# Mutating a minibinder against a Catenuloplanes thioredoxin

A tryptophan on a short helix marks this binding site on the thiol-disulfide isomerase/thioredoxin from Catenuloplanes. Around it, loops present a second tryptophan, a leucine, several hydroxyl groups and charges of both signs. The binder is a helical miniprotein of 64 residues.

Target sequence: MGAALLALSACVSPPESWVEAAPPAASSGPPAASSGAPATASSPPAPRPEPTGPVPELLTFTGTTLDGKTFDGTSLAHRPAVLWFWAPWCATCASQGWTVAKEAPRYADRVPIVGVAGLSTDTAAMNKFVADYGIGGVPQINDGAGELWTRFEVTRQSYYVMLDASGTVVHKGWLDDQDLVAWLDRLAA

Starting binder: QREYSFEELDRMYDEFAEDMRRRGLSDEEIARGMFEFFFLLRNGYSIETARSALEELIRRLRRR

Backbone model:
């Protein structure tokens, strides 16, 4: 009798389709020697300084995005980041989605925002949520199993987790739109 | 399978988290319990049964 707790990780991961969330912004063709390589000062800026030091343990995770790609949590190391935890049935999360869609591109190089979908295994509903609120330009991790919610100790949908450049959680909880922007400005400074 | 409204889910998770916190569980344990609770409801268990199963899980976790 005792094994009633079986996580029943019954299945590896359900085979899911996600195509609706994929951004269609495929530019045509590769950047073949197209621009006489403006090796000049107008070249794209150099990457951020090479990360040095160990990756914070909290960021040593991987996830699968709603569009089927691997998301490597270590890519968030050595700069601030925001994780946004949501569920497709959550009205508060839907309201937040409009603001995330507007603000995330403005901060993408300084403070990436990453969505973490949970408390649902309905991938179609998750993808519809992403499409409905225009947040497909933000990486969206399918955390239907709750591993990231558990890792970041998130106990409610609609929470933001704010990480500083050292990977330390400096805020966790709900924020209205103005407070979210204030936090993004603070982290980007 | 019963579909729960947003308001019902929000209330159930708030009550669940409050109960778990009162019993001394960490936020990590509460988050894990939320997903176990969710999976039980999705598998057709009543709220009462799912809550009882989680209390048994909590007792197990606290013995560690």
């Amino acid at each position: 009798m005792g094994a009633a707790l079986l996580a029943l990780s019954a299945c590896v991961s359900p085979p899911e389709s996600w195509v609706e969330a994929a951004p269609p912004a495929a530019s045509s063709g590769p950047p073949a020697a197209s621009s006489g390589a403006p090796a000049t000062a107008s070249s794209p800026p150099a990457p951020r300084p090479e990360p040095t030091g160990p990756v914070p343990e909290l960021l040593t995770f991987t996830g699968t995005t709603l569009d089927g790609k691997t998301f490597d949590g270590t890519s968030l190391a050595h700069r601030p980041a925001v994780l946004w935890f949501w569920a497709p049935w959550c009205a508060t999360c839907a309201s937040q989605g409009w603001t995330v869609a507007k603000e995330a591109p403005r901060y993408a190089d300084r403070v990436p925002i990453v969505g973490v979908a949970g408390l649902s295994t309905d991938t179609a509903a998750m993808n519809k949520f992403v499409a409905d609120y225009g947040i497909g330009g933000v990486p969206q991790i399918n955390d239907g199993a709750g591993e990231l919610w558990t890792r970041f100790e998130v106990t409610r949908q609609s929470y933001y987790v704010m990480l500083d450049a050292s990977g330390t959680v400096v805020h966790k909880g709900w924020l209205d739109d103005q407070d979210l922007v204030a936090w993004l400005d603070r982290l980007a400074a | 399978q019963r579909e729960y409204s947003f308001e019902e889910l929000d209330r159930m998770y708030d009550e669940f988290a409050e109960d778990m916190r009162r019993r001394g569980l960490s936020d990590e344990e509460i988050a894990r319990g939320m997903f176990e609770f969710f999976f039980l409801l999705r598998n057709g268990y009543s709220i009462e049964t799912a809550r009882s199963a989680l209390e048994e899980l909590i007792r197990r976790l606290r013995r560690r």

At the start, binder helix 1 lies against target W89, L119 and R156, while helix 2 runs from target T155 past W149 to T121. Each round mutates the running best and is compared with it. All structures and changes in binding here are computed predictions, not measurements.

## Round 1: A31->T, R32->M, F38->W

On binder helix 2, A31 grazes target W149, T150, V154 and T155, R32 rests on target T150, and F38 lies against target L119, S120 and T121. What happens with threonine, methionine and tryptophan in their places?

Result: The predicted effect is strongly negative, and the starting design remains the running best. The variant cannot be placed reliably on the target, so there are no contacts to explain the loss.

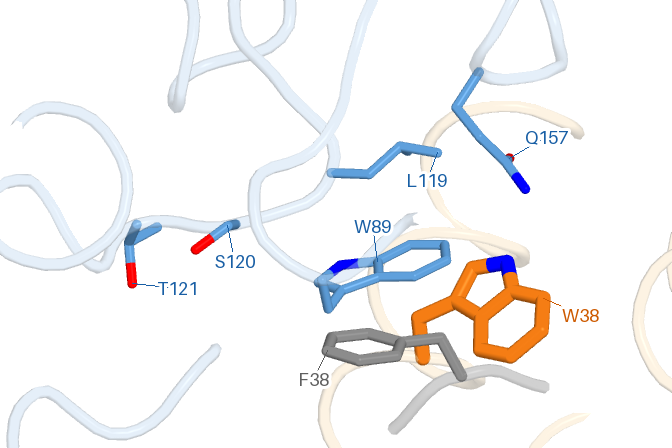
Binder F38->W near target W89, L119, S120 and T121, with the old side chain gray, the new one orange and target residues blue. These views use one predicted model apiece and draw its polar contacts as dashes; the text counts only contacts that most of the models share.

## Round 2: E28->K, A31->V, R42->E

Binder E28 touches target T150 and sits close to the like-charged E153. Further along helix 2, A31 only brushes the patch around target W149, and R42 hardly reaches target T121. What do two charge reversals and a valine do?

Result: The predicted effect is positive, and all three mutations are carried forward. In a shifted pose, binder K28 lies against target E153 and hydrogen-bonds to the T150 backbone. Binder V31 nestles against target W149, T150 and T155, while binder E42 hydrogen-bonds to target S120 and T121. Less repulsion, a snugger fit and new hydrogen bonds may all contribute.

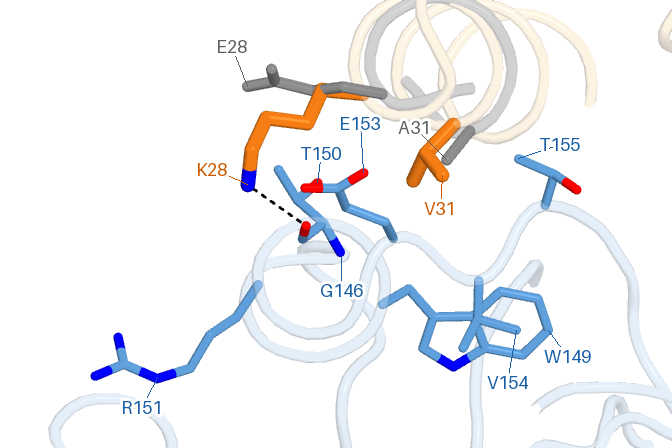
Binder A31->V and E28->K with target W149, T150, E153 and T155.

## Round 3: A17->E, E36->Y

Binder A17, on helix 1, has no lasting contact with the target, while E36, on helix 2, leans on target W18. How does the design fare with glutamate at 17 and tyrosine at 36?

Result: The pair has a positive predicted effect and joins the running best. Binder E17 reaches far enough to hydrogen-bond to target T155, a plausible source of the gain. Binder Y36 makes no steady contact in this model, so its share is unclear.

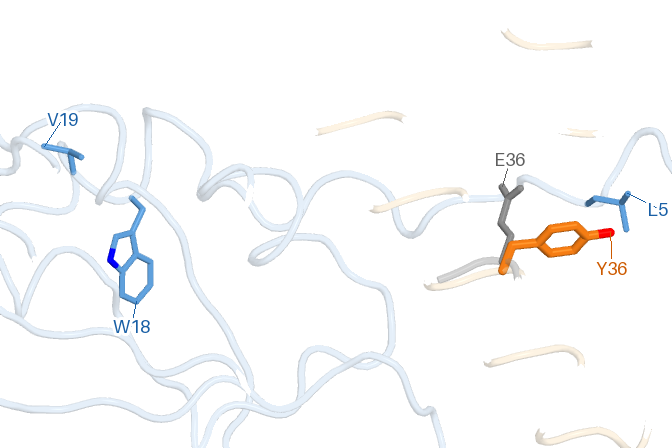
Binder E36->Y with target W18 and V19.

## Round 4: D27->E, E42->S

On binder helix 2, D27 touches target T155 near the negative E153, and binder E42 hydrogen-bonds to target S120 and T121. What if the first grows longer and the second shrinks to serine?

Result: The predicted effect is negative, so neither is kept. Binder E27 presses on target E153 and T155, and binder S42 only skims target S120 and T121. Serine is probably too short to keep glutamate's hydrogen bonds, though direct contact between two acids may cost something too.

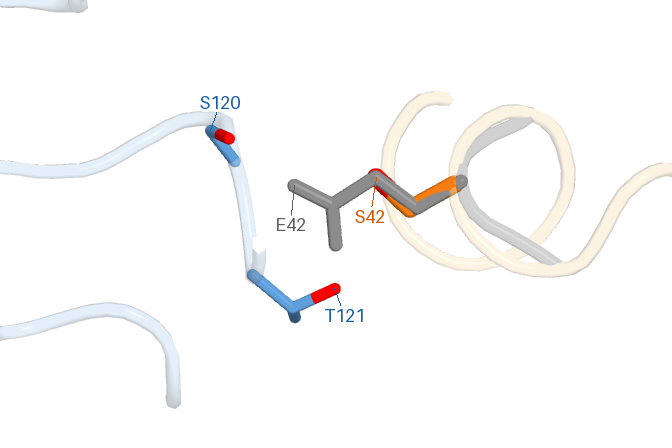
Binder E42->S beside target S120 and T121.

## Round 5: I30->H, V31->A, F38->Y

Three nonpolar residues of binder helix 2 change: I30 on target T155, V31 on target W149, T150 and T155, and F38 on target W89 and L119. How do histidine, alanine and tyrosine compare?

Result: The running best stands, as the predicted effect is strongly negative. Binder H30 and Y38 keep the same partners, but A31 scarcely reaches the patch that valine fills. Looser packing is a likely cause, and the added polar groups may also suit their surroundings poorly.

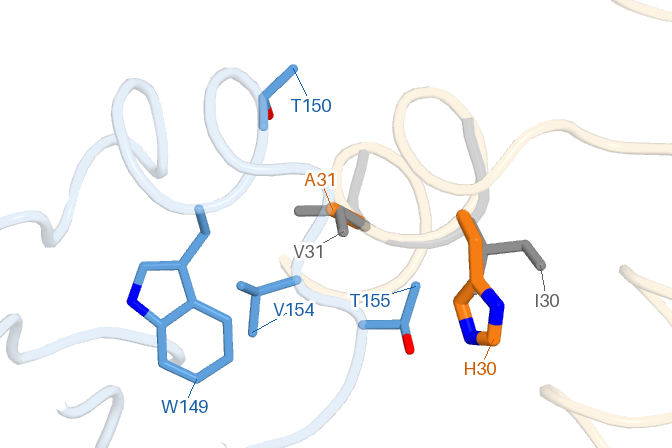
Binder V31->A and I30->H with target W149, T150, V154 and T155.

## Round 6: V31->E, E42->G

Binder V31 sits against target W149, T150 and T155, and binder E42 bonds to target S120 and T121. What follows from putting glutamate and glycine at these helix 2 positions?

Result: The predicted effect is sharply negative, no dependable pose emerges, and both are discarded. Burying a charge beside target W149 is probably costly, while glycine gives up the side-chain hydrogen bonds and tends to loosen a helix.

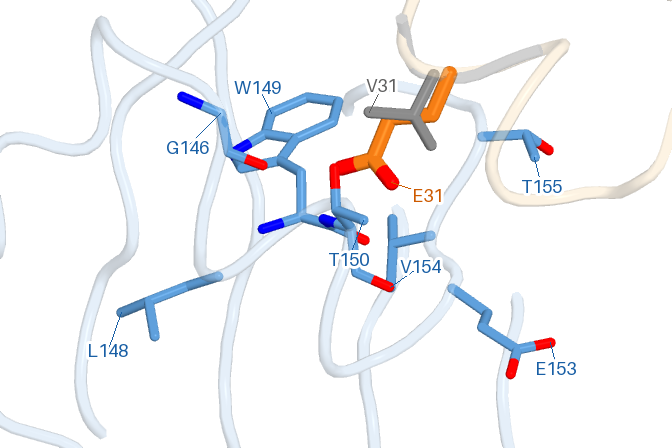
Binder V31->E, laid onto the earlier pose, with target W149, T150, E153 and T155.

## Round 7: D14->N, E42->S, L57->I

Binder D14, on helix 1, forms a salt bridge with target R156. Binder E42 bonds to target S120 and T121, and binder L57, on helix 3, has no steady partner. What comes of making both acids neutral and the leucine an isoleucine?

Result: Together they have a negative predicted effect and are dropped. The pose shifts, leaving binder N14 with a hydrogen bond to target R156 and binder S42 with one to the target T121 backbone. Binder I57 just brushes target W18. Both neutral residues seem to replace the acids' interactions only in part.

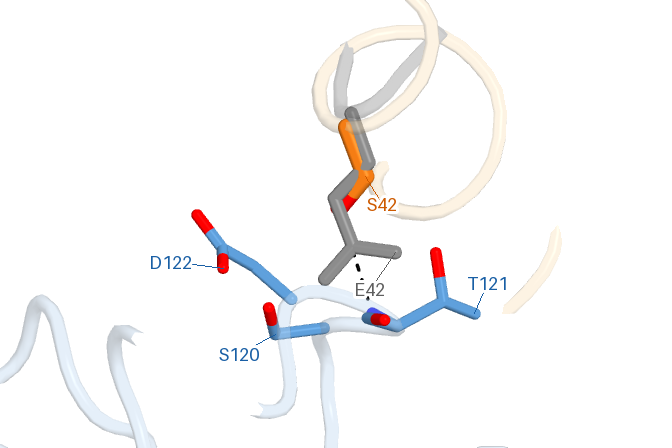
Binder E42->S with target S120, T121 and D122.

## Round 8: K28->D, E42->I

Near one end of binder helix 2, K28 touches target E153 and bonds to the T150 backbone. Near the other, binder E42 bonds to target S120 and T121. What do aspartate and isoleucine do here?

Result: The predicted effect is strongly negative, with no trustworthy pose, and the running best is unchanged. Aspartate presumably brings back repulsion from target E153, and isoleucine's side chain cannot form hydrogen bonds.

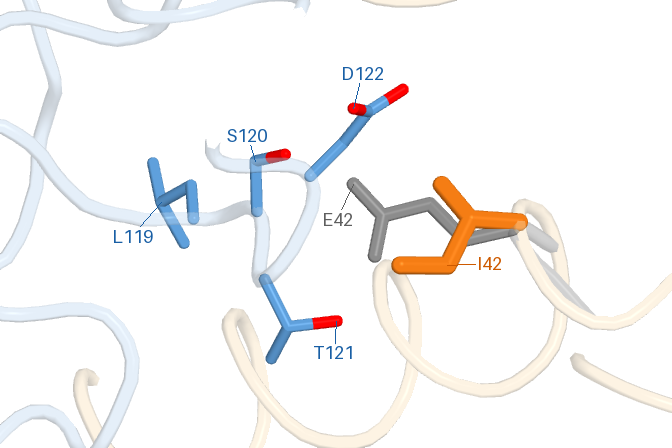
Binder E42->I, laid onto the earlier pose, near target S120, T121 and D122.

## Round 9: D14->N, E42->R

Binder D14 pairs with target R156, and binder E42 with target S120 and T121. What if the first loses its charge and the second reverses it?

Result: A large negative effect is predicted, and neither mutation stays. The binder shifts, with N14 touching target R156 and R42 touching target T121, both without their former polar bonds. Binder Y13 also loses target L119 and its bond to the T155 backbone. A new salt bridge from binder E18 to target R156 apparently cannot compensate.

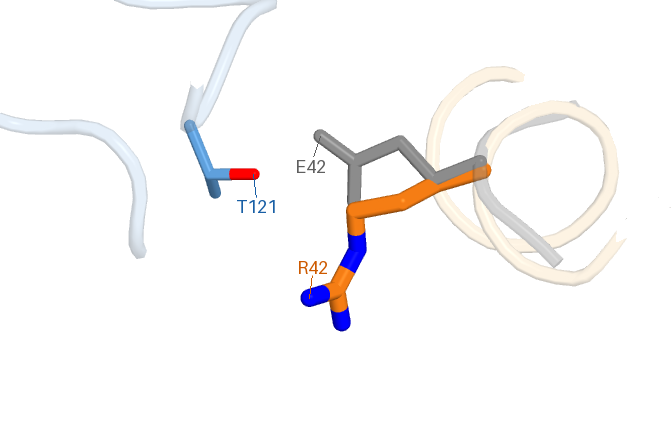
Binder E42->R beside target T121.

## Round 10: K28->R, F38->W

On binder helix 2, K28 meets target T150 and E153, while F38 rests on target W89 and L119. How does the design respond to larger side chains of the same kinds?

Result: The predicted effect is about neutral, and the running best is retained. In a shifted pose, binder R28 still touches target T150 and E153 but bonds to the target V19 backbone, and binder W38 lies on target L119 and S120. Gains such as a salt bridge from binder R32 to target E16 may offset contacts lost by binder F6 and Y13. Tryptophan at 38 is tolerated here, so it need not be the cause of the loss in round 1.

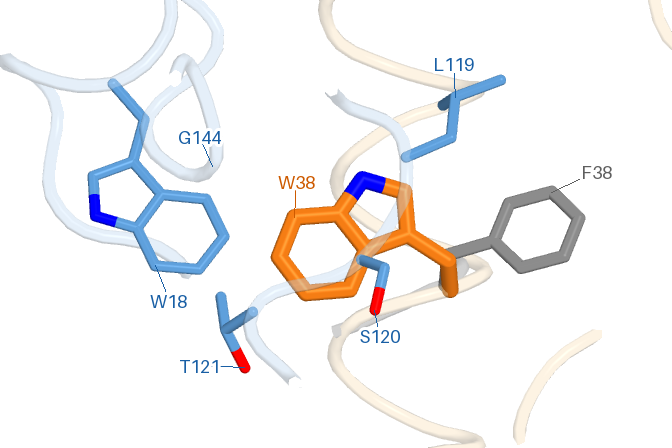
Binder F38->W with target W18, L119, S120 and T121.

## Round 11: F35->K, L57->D

Binder F35, in the middle of helix 2, is surrounded by target G118, L119, G144, A145, G146 and W149. Binder L57 makes no regular target contact. What happens when both become charged?

Result: The predicted effect is heavily negative, and the variant, which has no convincing pose, is set aside. Lysine probably suits the ring's largely nonpolar pocket poorly, and aspartate may disturb the packing of binder helix 3.

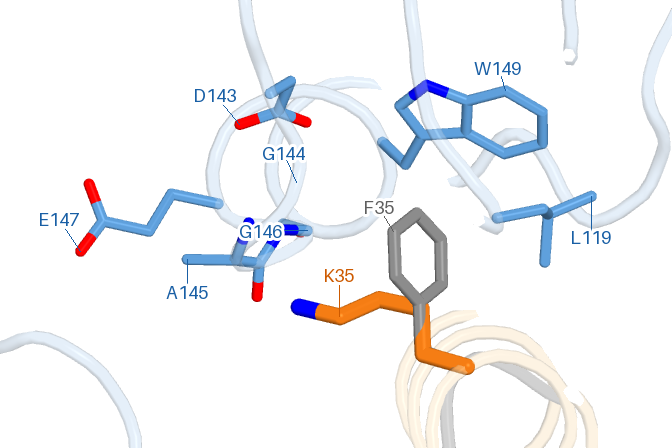
Binder F35->K, laid onto the earlier pose, among target L119, G144, A145, G146 and W149.

## Round 12: E42->R, R60->A

Binder E42 hydrogen-bonds to target S120 and T121, whereas binder R60, on helix 3, has no stable contact. What is the effect of arginine at 42 with alanine at 60?

Result: It is predicted to be strongly negative, so neither is adopted. Binder R42 forms a salt bridge with target D122, and binder A60 stays out of contact. The loss most likely arises at 42, suggesting that a new salt bridge need not make up for well-placed hydrogen bonds.

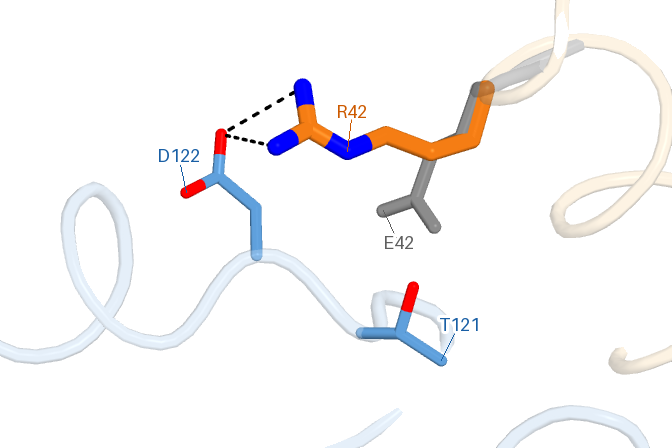
Binder E42->R with target T121 and D122.

## Round 13: V31->L, E42->P, R60->H

Binder V31 fits against target W149, T150 and T155, binder E42 bonds to target S120 and T121, and binder R60 lacks a steady partner. What do leucine, proline and histidine bring?

Result: None is kept, because the predicted effect is strongly negative. Binder L31 adds target V154 to its contacts, but P42 and H60 make no lasting ones. The pose shifts, and binder K28, I30 and F38 each lose a partner. Proline removes the hydrogen bonds and may distort helix 2, while leucine may be too bulky.

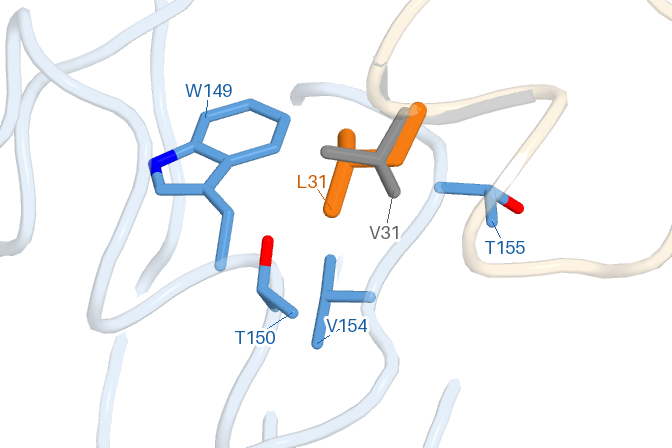
Binder V31->L with target W149, T150, V154 and T155.

## Round 14: F6->L, F16->L

On binder helix 1, F6 lies against target W89 and A91, and F16 has no consistent target contact. What if both become leucine?

Result: The predicted effect is positive, making this the running best. Binder L6 only grazes target W89 and A91, binder L16 stays off the interface, and binder D10 and Y13 lose target Q157. Elsewhere, binder R32, F35 and L57 gain contacts with target A21, W18 and P14, respectively. The local contacts do not explain the gain, though smaller side chains may let the helices settle differently.

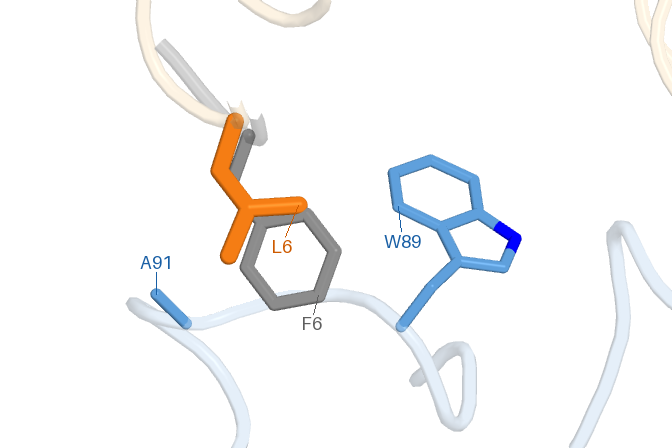
Binder F6->L beside target W89 and A91.

## Round 15: L6->N, L9->K

Binder L6 lightly touches target W89 and A91, and L9, a turn further along helix 1, has no steady contact. How do polar residues fare in these places?

Result: Their predicted effect is negative, and both leucines stay. Binder N6 and K9 rest on target W89, and the asparagine bonds to its backbone. However, binder K28 loses its hydrogen bond to target T150 and its salt bridge with target E153, and binder Y36 leaves target P15. These distant losses may outweigh the local gains.

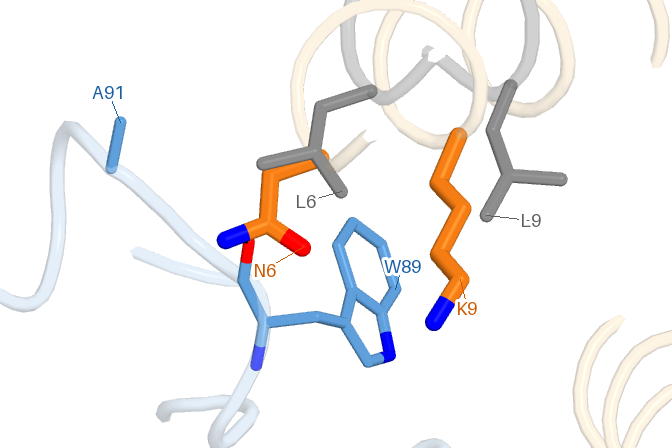
Binder L6->N and L9->K with target W89 and A91.

## Round 16: Y13->I, R32->Q

Binder Y13, on helix 1, touches target L119, T155 and R156 and bonds to the T155 backbone. Binder R32, on helix 2, touches target W18 and A21 and bonds to the A21 backbone. What changes with isoleucine and glutamine?

Result: The predicted effect is roughly neutral, so the running best holds. Binder I13 meets target W89 and R156, and binder Q32 keeps target W18. Both backbone bonds disappear, as does helix 3 packing against target V19, perhaps balanced by new contacts from binder L9 and E17.

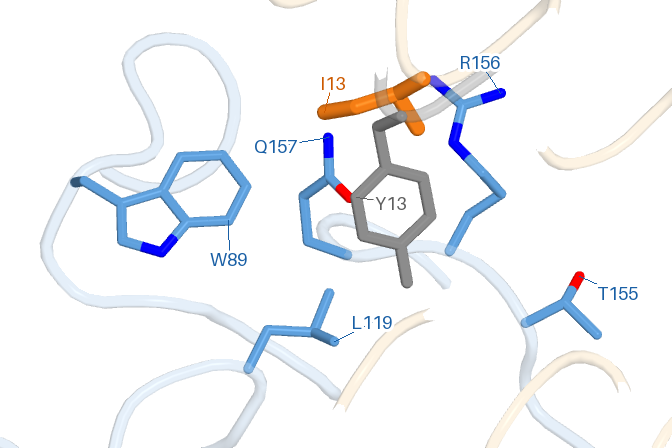
Binder Y13->I with target W89, L119, T155 and R156.

## The resulting design

The overall best comes from round 14 and carries F6->L, F16->L, A17->E, E28->K, A31->V, E36->Y and R42->E. Their combined predicted effect relative to the start is strongly positive, and the interface is modelled with confidence.

Final binder: QREYSLEELDRMYDELEEDMRRRGLSDKEIVRGMFYFFFLLENGYSIETARSALEELIRRLRRR

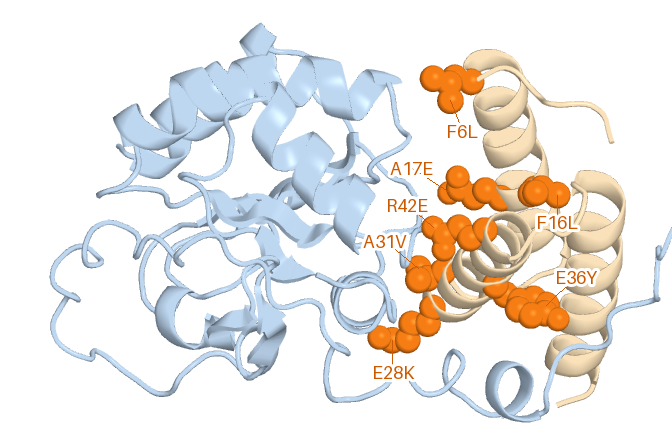
The whole final complex, with the target pale blue, the binder pale orange and side chains that differ from the start as orange spheres.

## What does this target want from a binder?

The predictions favor a nonpolar center on binder helix 2: valine at 31 against target W149, phenylalanine at 35 between target L119 and W149, and a nonpolar aromatic ring at 38 on target L119. On either side, they favor a positive residue at 28 near target E153 and glutamate at 42 for target S120 and T121. Every variant that replaces binder E42 is predicted to do worse, although each carries other mutations too.

On helix 1, the favored design surrounds target R156 with acids at 10, 14 and 17. Binder R32, Y36, F39 and helix 3 cover the target stretch from V12 to A21, though their individual worth is less clear.

The predictions argue against charge at binder positions 31 and 35, a side chain smaller or larger than valine at 31, an acid at 28, and short, nonpolar or positive residues at 42. Because the mutations come in groups, these preferences remain inferences.